# A minibinder against Roseovarius dihydroxy-acid dehydratase

This site on dihydroxy-acid dehydratase from Roseovarius poses a mixed chemical problem. Hydrophobic side chains on its strands and helices lie beside serines, exposed backbone and several arginines. A binder must cover the greasy surface without depriving those polar groups of water or hydrogen-bond partners.

Target sequence: MFIWTSERGGVRAIARRTLLGLGMMALAGCLAAPAGKPQAMTAVAFYEGAVVVTGPRGYCVDAASVRRGVSGSFALIASCLSLGQMGGVYADPAVMTVSVLPRVASAQAPDAQAMARALAPAEVRVAQEKDGLAVVQVMQGGDAALPGGDPVHWRAGLVINGHLVGLAVYGPEGQGVSGAEGQALVQALARAMRAASPSS

Starting 80-residue binder: MSEEEEEKAEEMLEKIAKEYGYELLISLLLSFPAIIGIGLSKPVNAEFSIKVNHKGRIIEVRFRKTPDNDFDFLSYEAVQ

This is the structural model for those sequences.
Amino acid sequence: MFIWTSERGGVRAIARRTLLGLGMMALAGCLAAPAGKPQAMTAVAFYEGAVVVTGPRGYCVDAASVRRGVSGSFALIASCLSLGQMGGVYADPAVMTVSVLPRVASAQAPDAQAMARALAPAEVRVAQEKDGLAVVQVMQGGDAALPGGDPVHWRAGLVINGHLVGLAVYGPEGQGVSGAEGQALVQALARAMRAASPSS
Amino acid sequence: MSEEEEEKAEEMLEKIAKEYGYELLISLLLSFPAIIGIGLSKPVNAEFSIKVNHKGRIIEVRFRKTPDNDFDFLSYEAVQ
């Protein structure tokens, strides 16, 4: 049996076993559209432009979601129309996340099997590697990250200019983005980011 | 963020890769949305942690929320 605890306001750490589950609930707050007027950005640059986050056609960065920090950077992507872009192209409902770690001189293309092991005990169905992009389909957890969404979601990993980049794609419960369309979408996101980021 | 802070973060990630292997960096990467979500609810300078499963070992990674709403690593340790 594992016992969960968390640090609060400078309290010393207590031994933790299943903090990942709590983190998934906190993710729901990060992925929800903010109250008030959302603002679309076409792209956001991290690490002095070494990594540029931009969505596939029809998808934009949520400006309110952007976080930059010593330990890494983060952005959320949703349809440009849902983020208030006038005249935007229709895109299927999806929420994507981009996580970018600090530069690591030894960075290598992620291994899909290593990603699957890191996601245990969640079940991984599809695990593929191609051209430095590792892609996995994860069968649980998407509904914790996106309330009302499908537990099935997609994760991917790649390296851009020495930075490890993690991608996720979430969608509504049922067919579509949880299946083959989500795989295509996460691959398109990776391609968009590679194209927007400078060559090393 | 300062040049010193950037170098410290890079050195910490290299240390993680050397000590625990590259796979732990993948675990951190996949957990980063959770790190952000937890940290958004914390006051400045609060400490918090996540636990990741790496090859049958539970690795605890601790963070402190920085004054600029950024996060830094405090430490990482194996917890079994």

At the start, binder helix 1 lies against target loops, helix 2 crosses the hydrophobic face, and strand 3 runs beside target Ser71. All structures and outcomes here come from computational prediction and interface scoring, with no experimental check.

## Helix 1 and the flank of helix 2

The first mutant, E5R in helix 1, ranks far higher than the start and becomes the best design so far. Both the old glutamate and the new arginine rest against target Val70. Elsewhere, binder Phe71 gains packing against target Ser71, while binder Ala9 leaves Val70 and binder Phe73 loses its backbone hydrogen bond to Ser71. The charge reversal creates no salt bridge with the target, and the contacts do not explain so large a gain.

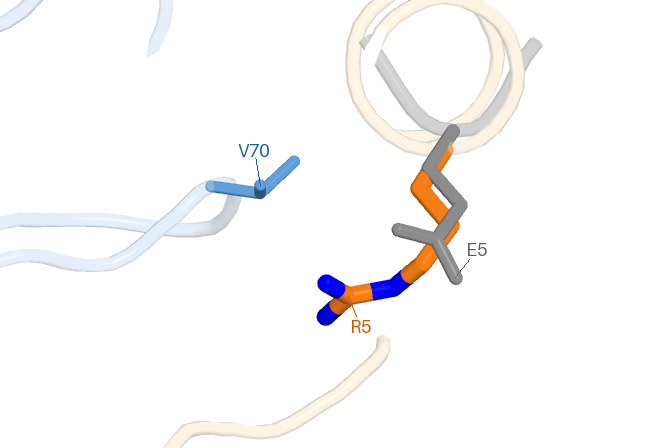
E5R beside target Val70, with the old side chain in gray, the new one in orange and the target in blue. Here and below, any dashes link polar atoms that lie close in one sampled model; the discussion ignores those that don't recur across predictions.

Adding A34D in helix 2 leaves predicted binding about the same, and the change is set aside. The alanine grazes target Ala26, whereas the aspartate, in a shifted pose, grazes target Val11. Neither seems engaged enough to matter.

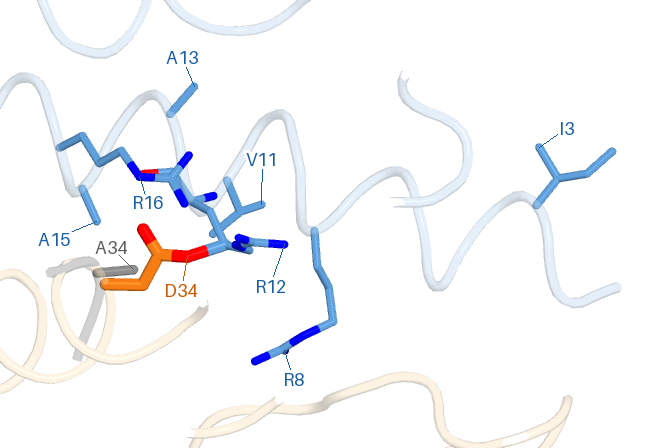
A34D with nearby target residues, including Arg8, Val11, Arg12 and Arg16.

## Strand 3 and the hydrophobic face

The next mutant combines S2W in helix 1, I26V in helix 2 and F71H in strand 3. It is expected to be a far weaker binder and is dropped. Binder Trp2 makes fuller contact than serine, reaching target Gly69 and Val70, and binder Val26 keeps target Pro110 and Met115 while adding Ala114. Binder His71, however, loses the phenylalanine's packing and backbone hydrogen bond with target Ser71. The pose shifts, and binder Asp70 releases target Gly69 and Val70. Loosening of strand 3 is a plausible cause, though no change is isolated.

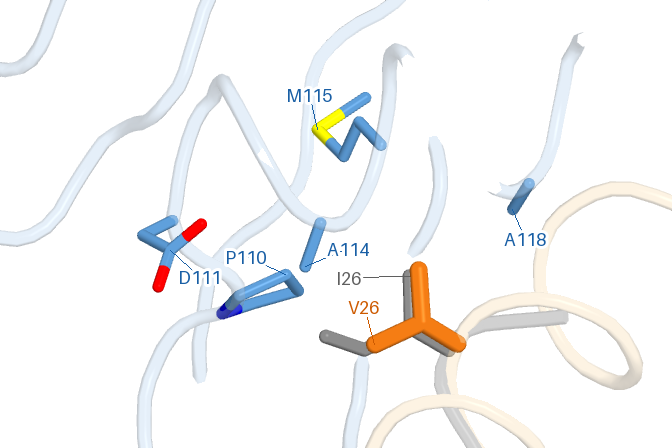
I26V among target Pro110, Asp111, Ala114, Met115 and Ala118.

With R5Q, K51R and F71P together, the modelled interaction gets much weaker, so none is kept. Binder Gln5 still meets target Val70, but Arg51 in binder strand 1 loses the lysine's contact with target Trp4. Binder Pro71 only brushes target Ser71, and the pose shifts. Proline lacks both an aromatic ring and a backbone NH, making it a poor fit for a hydrogen-bonded strand. Removing the beneficial binder Arg5 may also contribute.

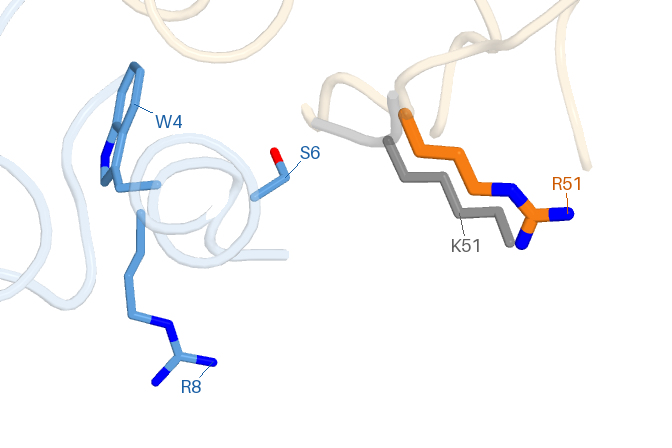
K51R near target Trp4, Ser6 and Arg8.

L13V and E14V in helix 1, joined by F32T in helix 2, give a mutant that ranks far lower and is discarded. Binder Val13 retains the leucine's partners, target Pro102 and Val104. Binder Val14 loses the glutamate's hydrogen bonds to target Ala105 and Ser106. Binder Phe32 spans target Gly72, Ser73, Ser99 and Leu101, whereas threonine, in a shifted pose, meets Phe74 and Ser99. Lost ring coverage may be costly, and all three new residues are β-branched, which helices tend to disfavor.

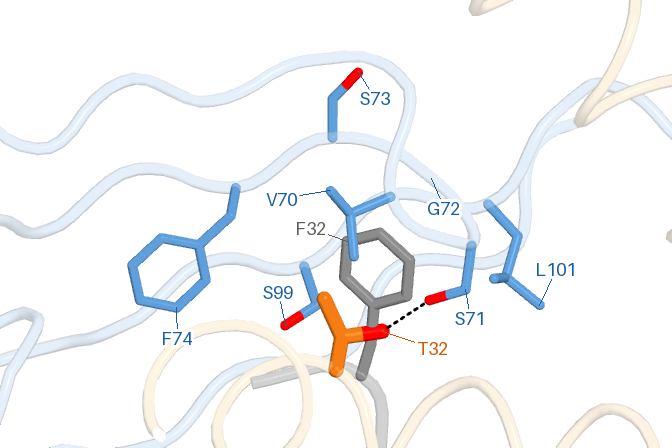
F32T facing target Val70 through Phe74, Ser99 and Leu101.

## Along the helices and their margins

Y22Q and A34D in helix 2 come with I50Y in strand 1. This mutant is superior by the score, and all three changes join E5R in the best design so far. Binder Gln22 keeps the tyrosine's hydrogen bond to the backbone of target Gln108 but gives up Ala107 and Leu164. As the pose shifts, binder Asp34 lies against target Arg8 and hydrogen-bonds to the Gly10 backbone, while binder Ile36 gains target Arg67. Binder Tyr50 loses the isoleucine's faint contact with target Trp4. Since A34D alone makes no clear difference, the gain presumably needs one or both of its companions.

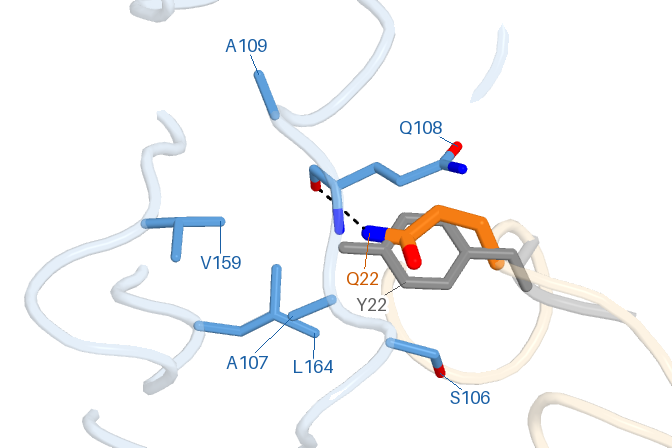
Y22Q with target Ser106 through Ala109, Val159 and Leu164.

E6L, in helix 1, ranks about level with this design and is not adopted. Leucine settles against target Tyr47 and Val70, which the glutamate only skims. The hydrophobic pairing is chemically reasonable, but extra contact at this margin apparently adds little.

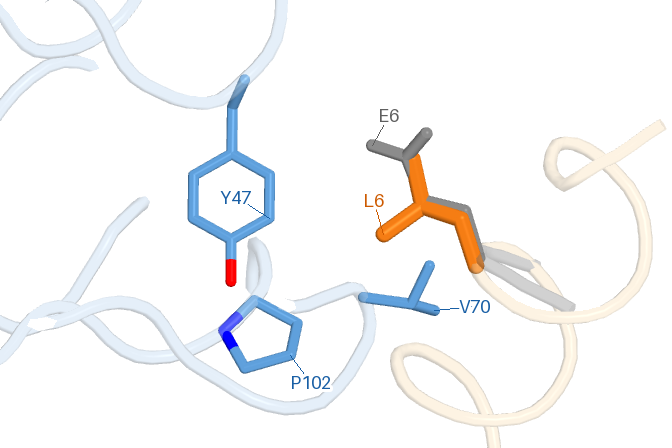
E6L next to target Tyr47, Val70 and Pro102.

For P43K, in a binder loop, the modelled interaction is essentially unchanged, and proline stays. Neither residue makes a lasting contact with the target, so the added charge probably faces solvent.

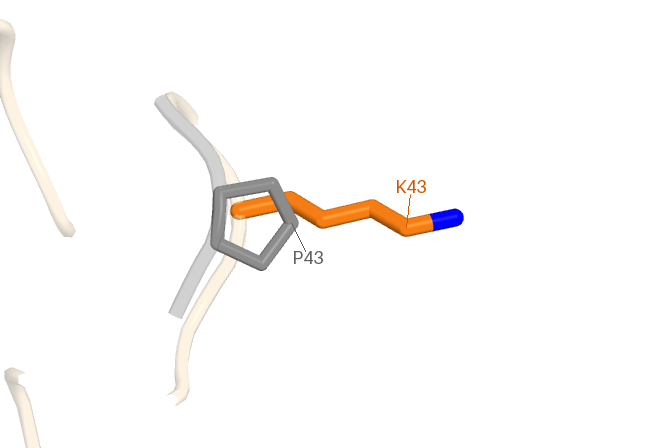
P43K, with no target residue close enough to be drawn.

P33D in helix 2 is comparable by the score and is not carried forward. The proline touches target Val11 and Phe74, while aspartate keeps only Val11. The contact between this position and the target's aromatic ring therefore looks dispensable.

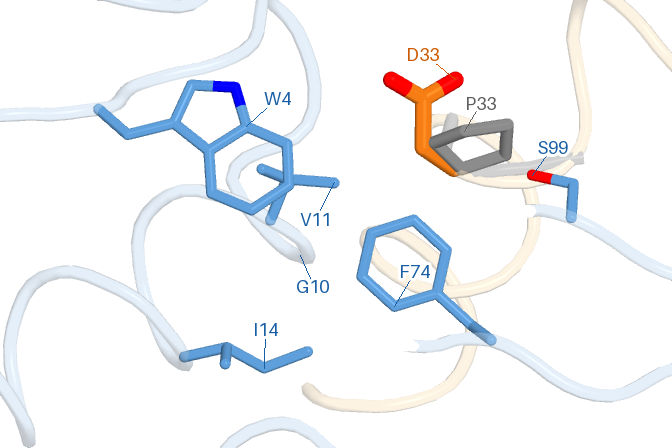
P33D with target residues including Gly10, Val11, Ile14 and Phe74.

Back in helix 1, E14L leaves predicted binding much as it is, so glutamate remains. Its carboxylate hydrogen-bonds to target Ser106 and to the backbone of Ala105 and Ser106, whereas leucine merely grazes that loop. Such bonds may offer little over bonds to water. This hints that the earlier drop with L13V, E14V and F32T has other causes, although both the replacement and the background differ.

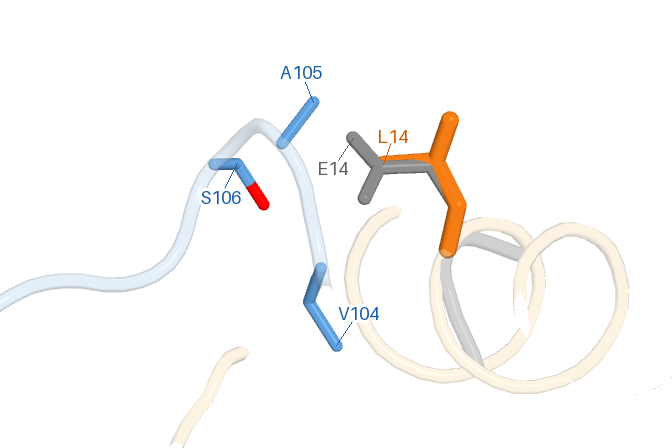
E14L alongside target Val104, Ala105 and Ser106.

The L30F mutant, in the middle of helix 2, is expected to bind about equally well and is not kept. Phenylalanine preserves the leucine's contacts with target Met115 and Leu119 and adds packing against Arg155, Ala156 and Gly166. However, the backbone hydrogen bond to Arg155 disappears, binder Ile26 loses target Ala114, and binder Phe32 loses target Leu101. The gains from extra bulk seem to be offset by these losses.

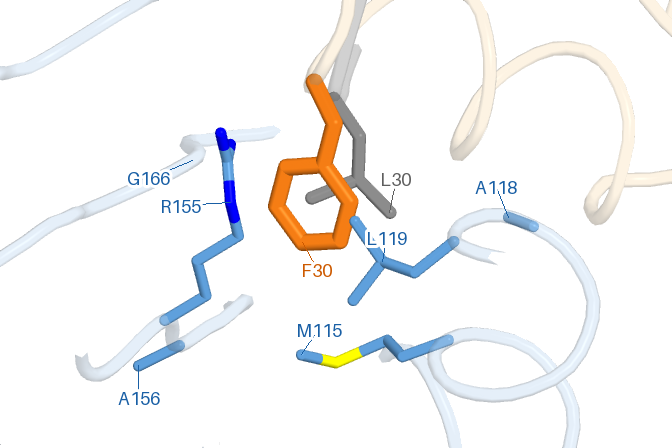
L30F among target Met115, Ala118, Leu119, Arg155, Ala156 and Gly166.

Farther along helix 2, G37K makes no appreciable difference to the ranking, and glycine stays. The glycine lightly touches target Gly10, while lysine finds no consistent partner. Its long side chain presumably escapes into water.

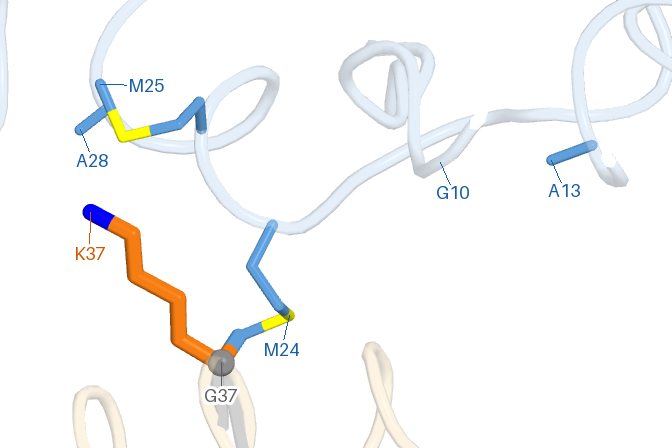
G37K near target Gly10, Ala13, Met24, Met25 and Ala28.

With L40D in the same helix, predicted binding holds steady, and the best design so far is unchanged. The leucine's contact with target Arg17 gives way to a salt bridge with target Arg67, which in turn loses contact with binder Ile36. The charge pair may simply repay the lost packing and the cost of shedding water.

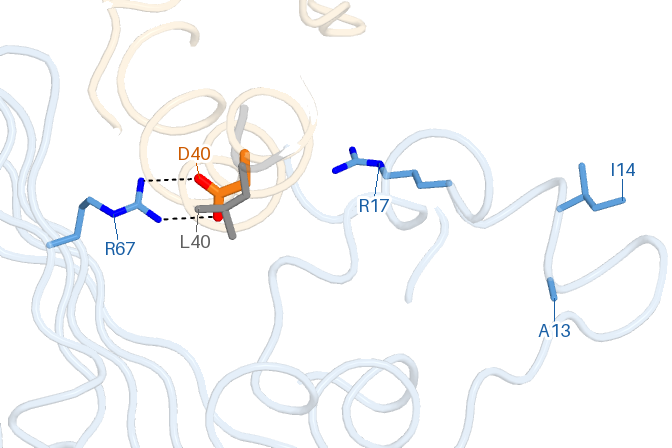
L40D with target Ala13, Ile14, Arg17 and Arg67.

## The target's loops and the strand beneath helix 2

E6K and L13D in helix 1, together with I36L in helix 2, make a mutant that is far inferior by the score and is dropped. Beforehand, binder Glu6 skims target Tyr47 and Val70, binder Leu13 sits against target Pro102 and Val104, and binder Ile36 meets target Ile14, Arg67 and Phe74. The mutant cannot be placed reliably on the target, so its contacts are unknown. A carboxylate at the hydrophobic site of Leu13 is the likeliest cause on chemical grounds, but the other changes cannot be excluded.

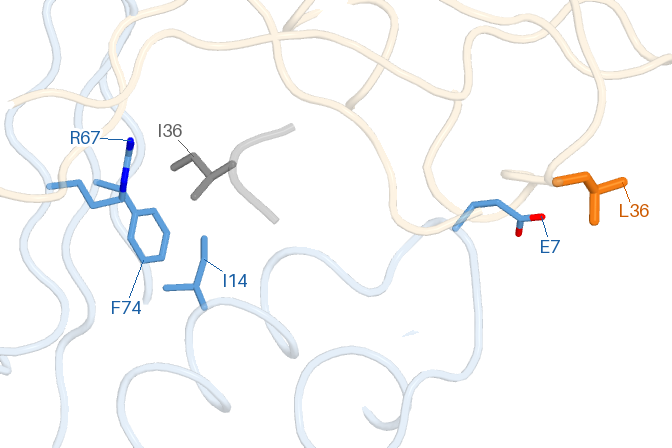
I36L laid onto the earlier design's pose, with target Glu7, Ile14, Arg67 and Phe74.

When A17S in helix 1, F32D in helix 2 and D70A in strand 3 are combined, predicted binding is far weaker, and the changes are discarded. Binder Ser17 turns a faint contact with target Ser106 into a hydrogen bond. Binder Asp32 hydrogen-bonds to target Ser99 but abandons the ring's contacts with Ser71, Gly72, Ser73 and Leu101. Binder Ala70 loses the aspartate's hydrogen bond to the backbone of target Val70 and only brushes Arg68 and Gly69. The new polar contacts apparently cannot offset these losses. Both mutants lacking binder Phe32 fall sharply, which suggests that the ring matters, though neither tests it alone.

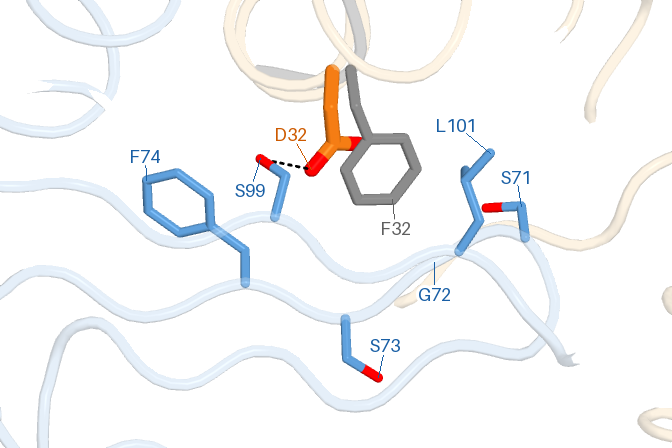
F32D facing target Ser71 through Phe74, Ser99 and Leu101.

## What the target wants from a binder

The best design overall carries E5R, Y22Q, A34D and I50Y. It ranks far higher than the start, and its interface is predicted with confidence.

Final sequence: MSEEREEKAEEMLEKIAKEYGQELLISLLLSFPDIIGIGLSKPVNAEFSYKVNHKGRIIEVRFRKTPDNDFDFLSYEAVQ

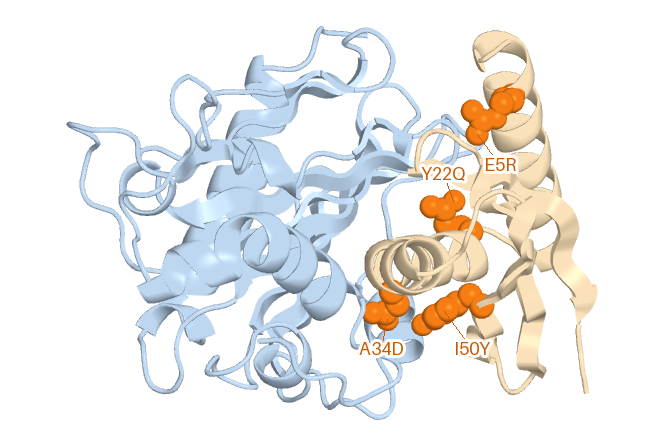
The final complex, with the target in pale blue, the binder in pale orange and the side chains that differ from the start as orange spheres.

The predictions favor a hydrophobic face on binder helix 2, where Leu25, Ile26, Leu29 and Leu30 cover the target surface around Leu101, Met115 and Leu164, although Leu25 and Leu29 are never varied. Judging from combined changes, they also favor an aromatic ring at binder position 32 over target Gly72 and Ser73, a leucine-like residue at position 13 against target Pro102 and Val104, and binder Asp70 and Phe71 holding strand 3 beside target Val70 and Ser71.

At the margins, arginine at binder position 5 is the only change with a predicted benefit on its own, while Gln22, Asp34 and Tyr50 are favored as a set. Binder positions 6, 14, 30, 33, 37, 40 and 43 each tolerate the single change tried, even where it adds packing or a salt bridge, but gain nothing from it. The predictions argue against combinations that put small or charged residues at positions 13 and 32, or that pull strand 3 away from the target.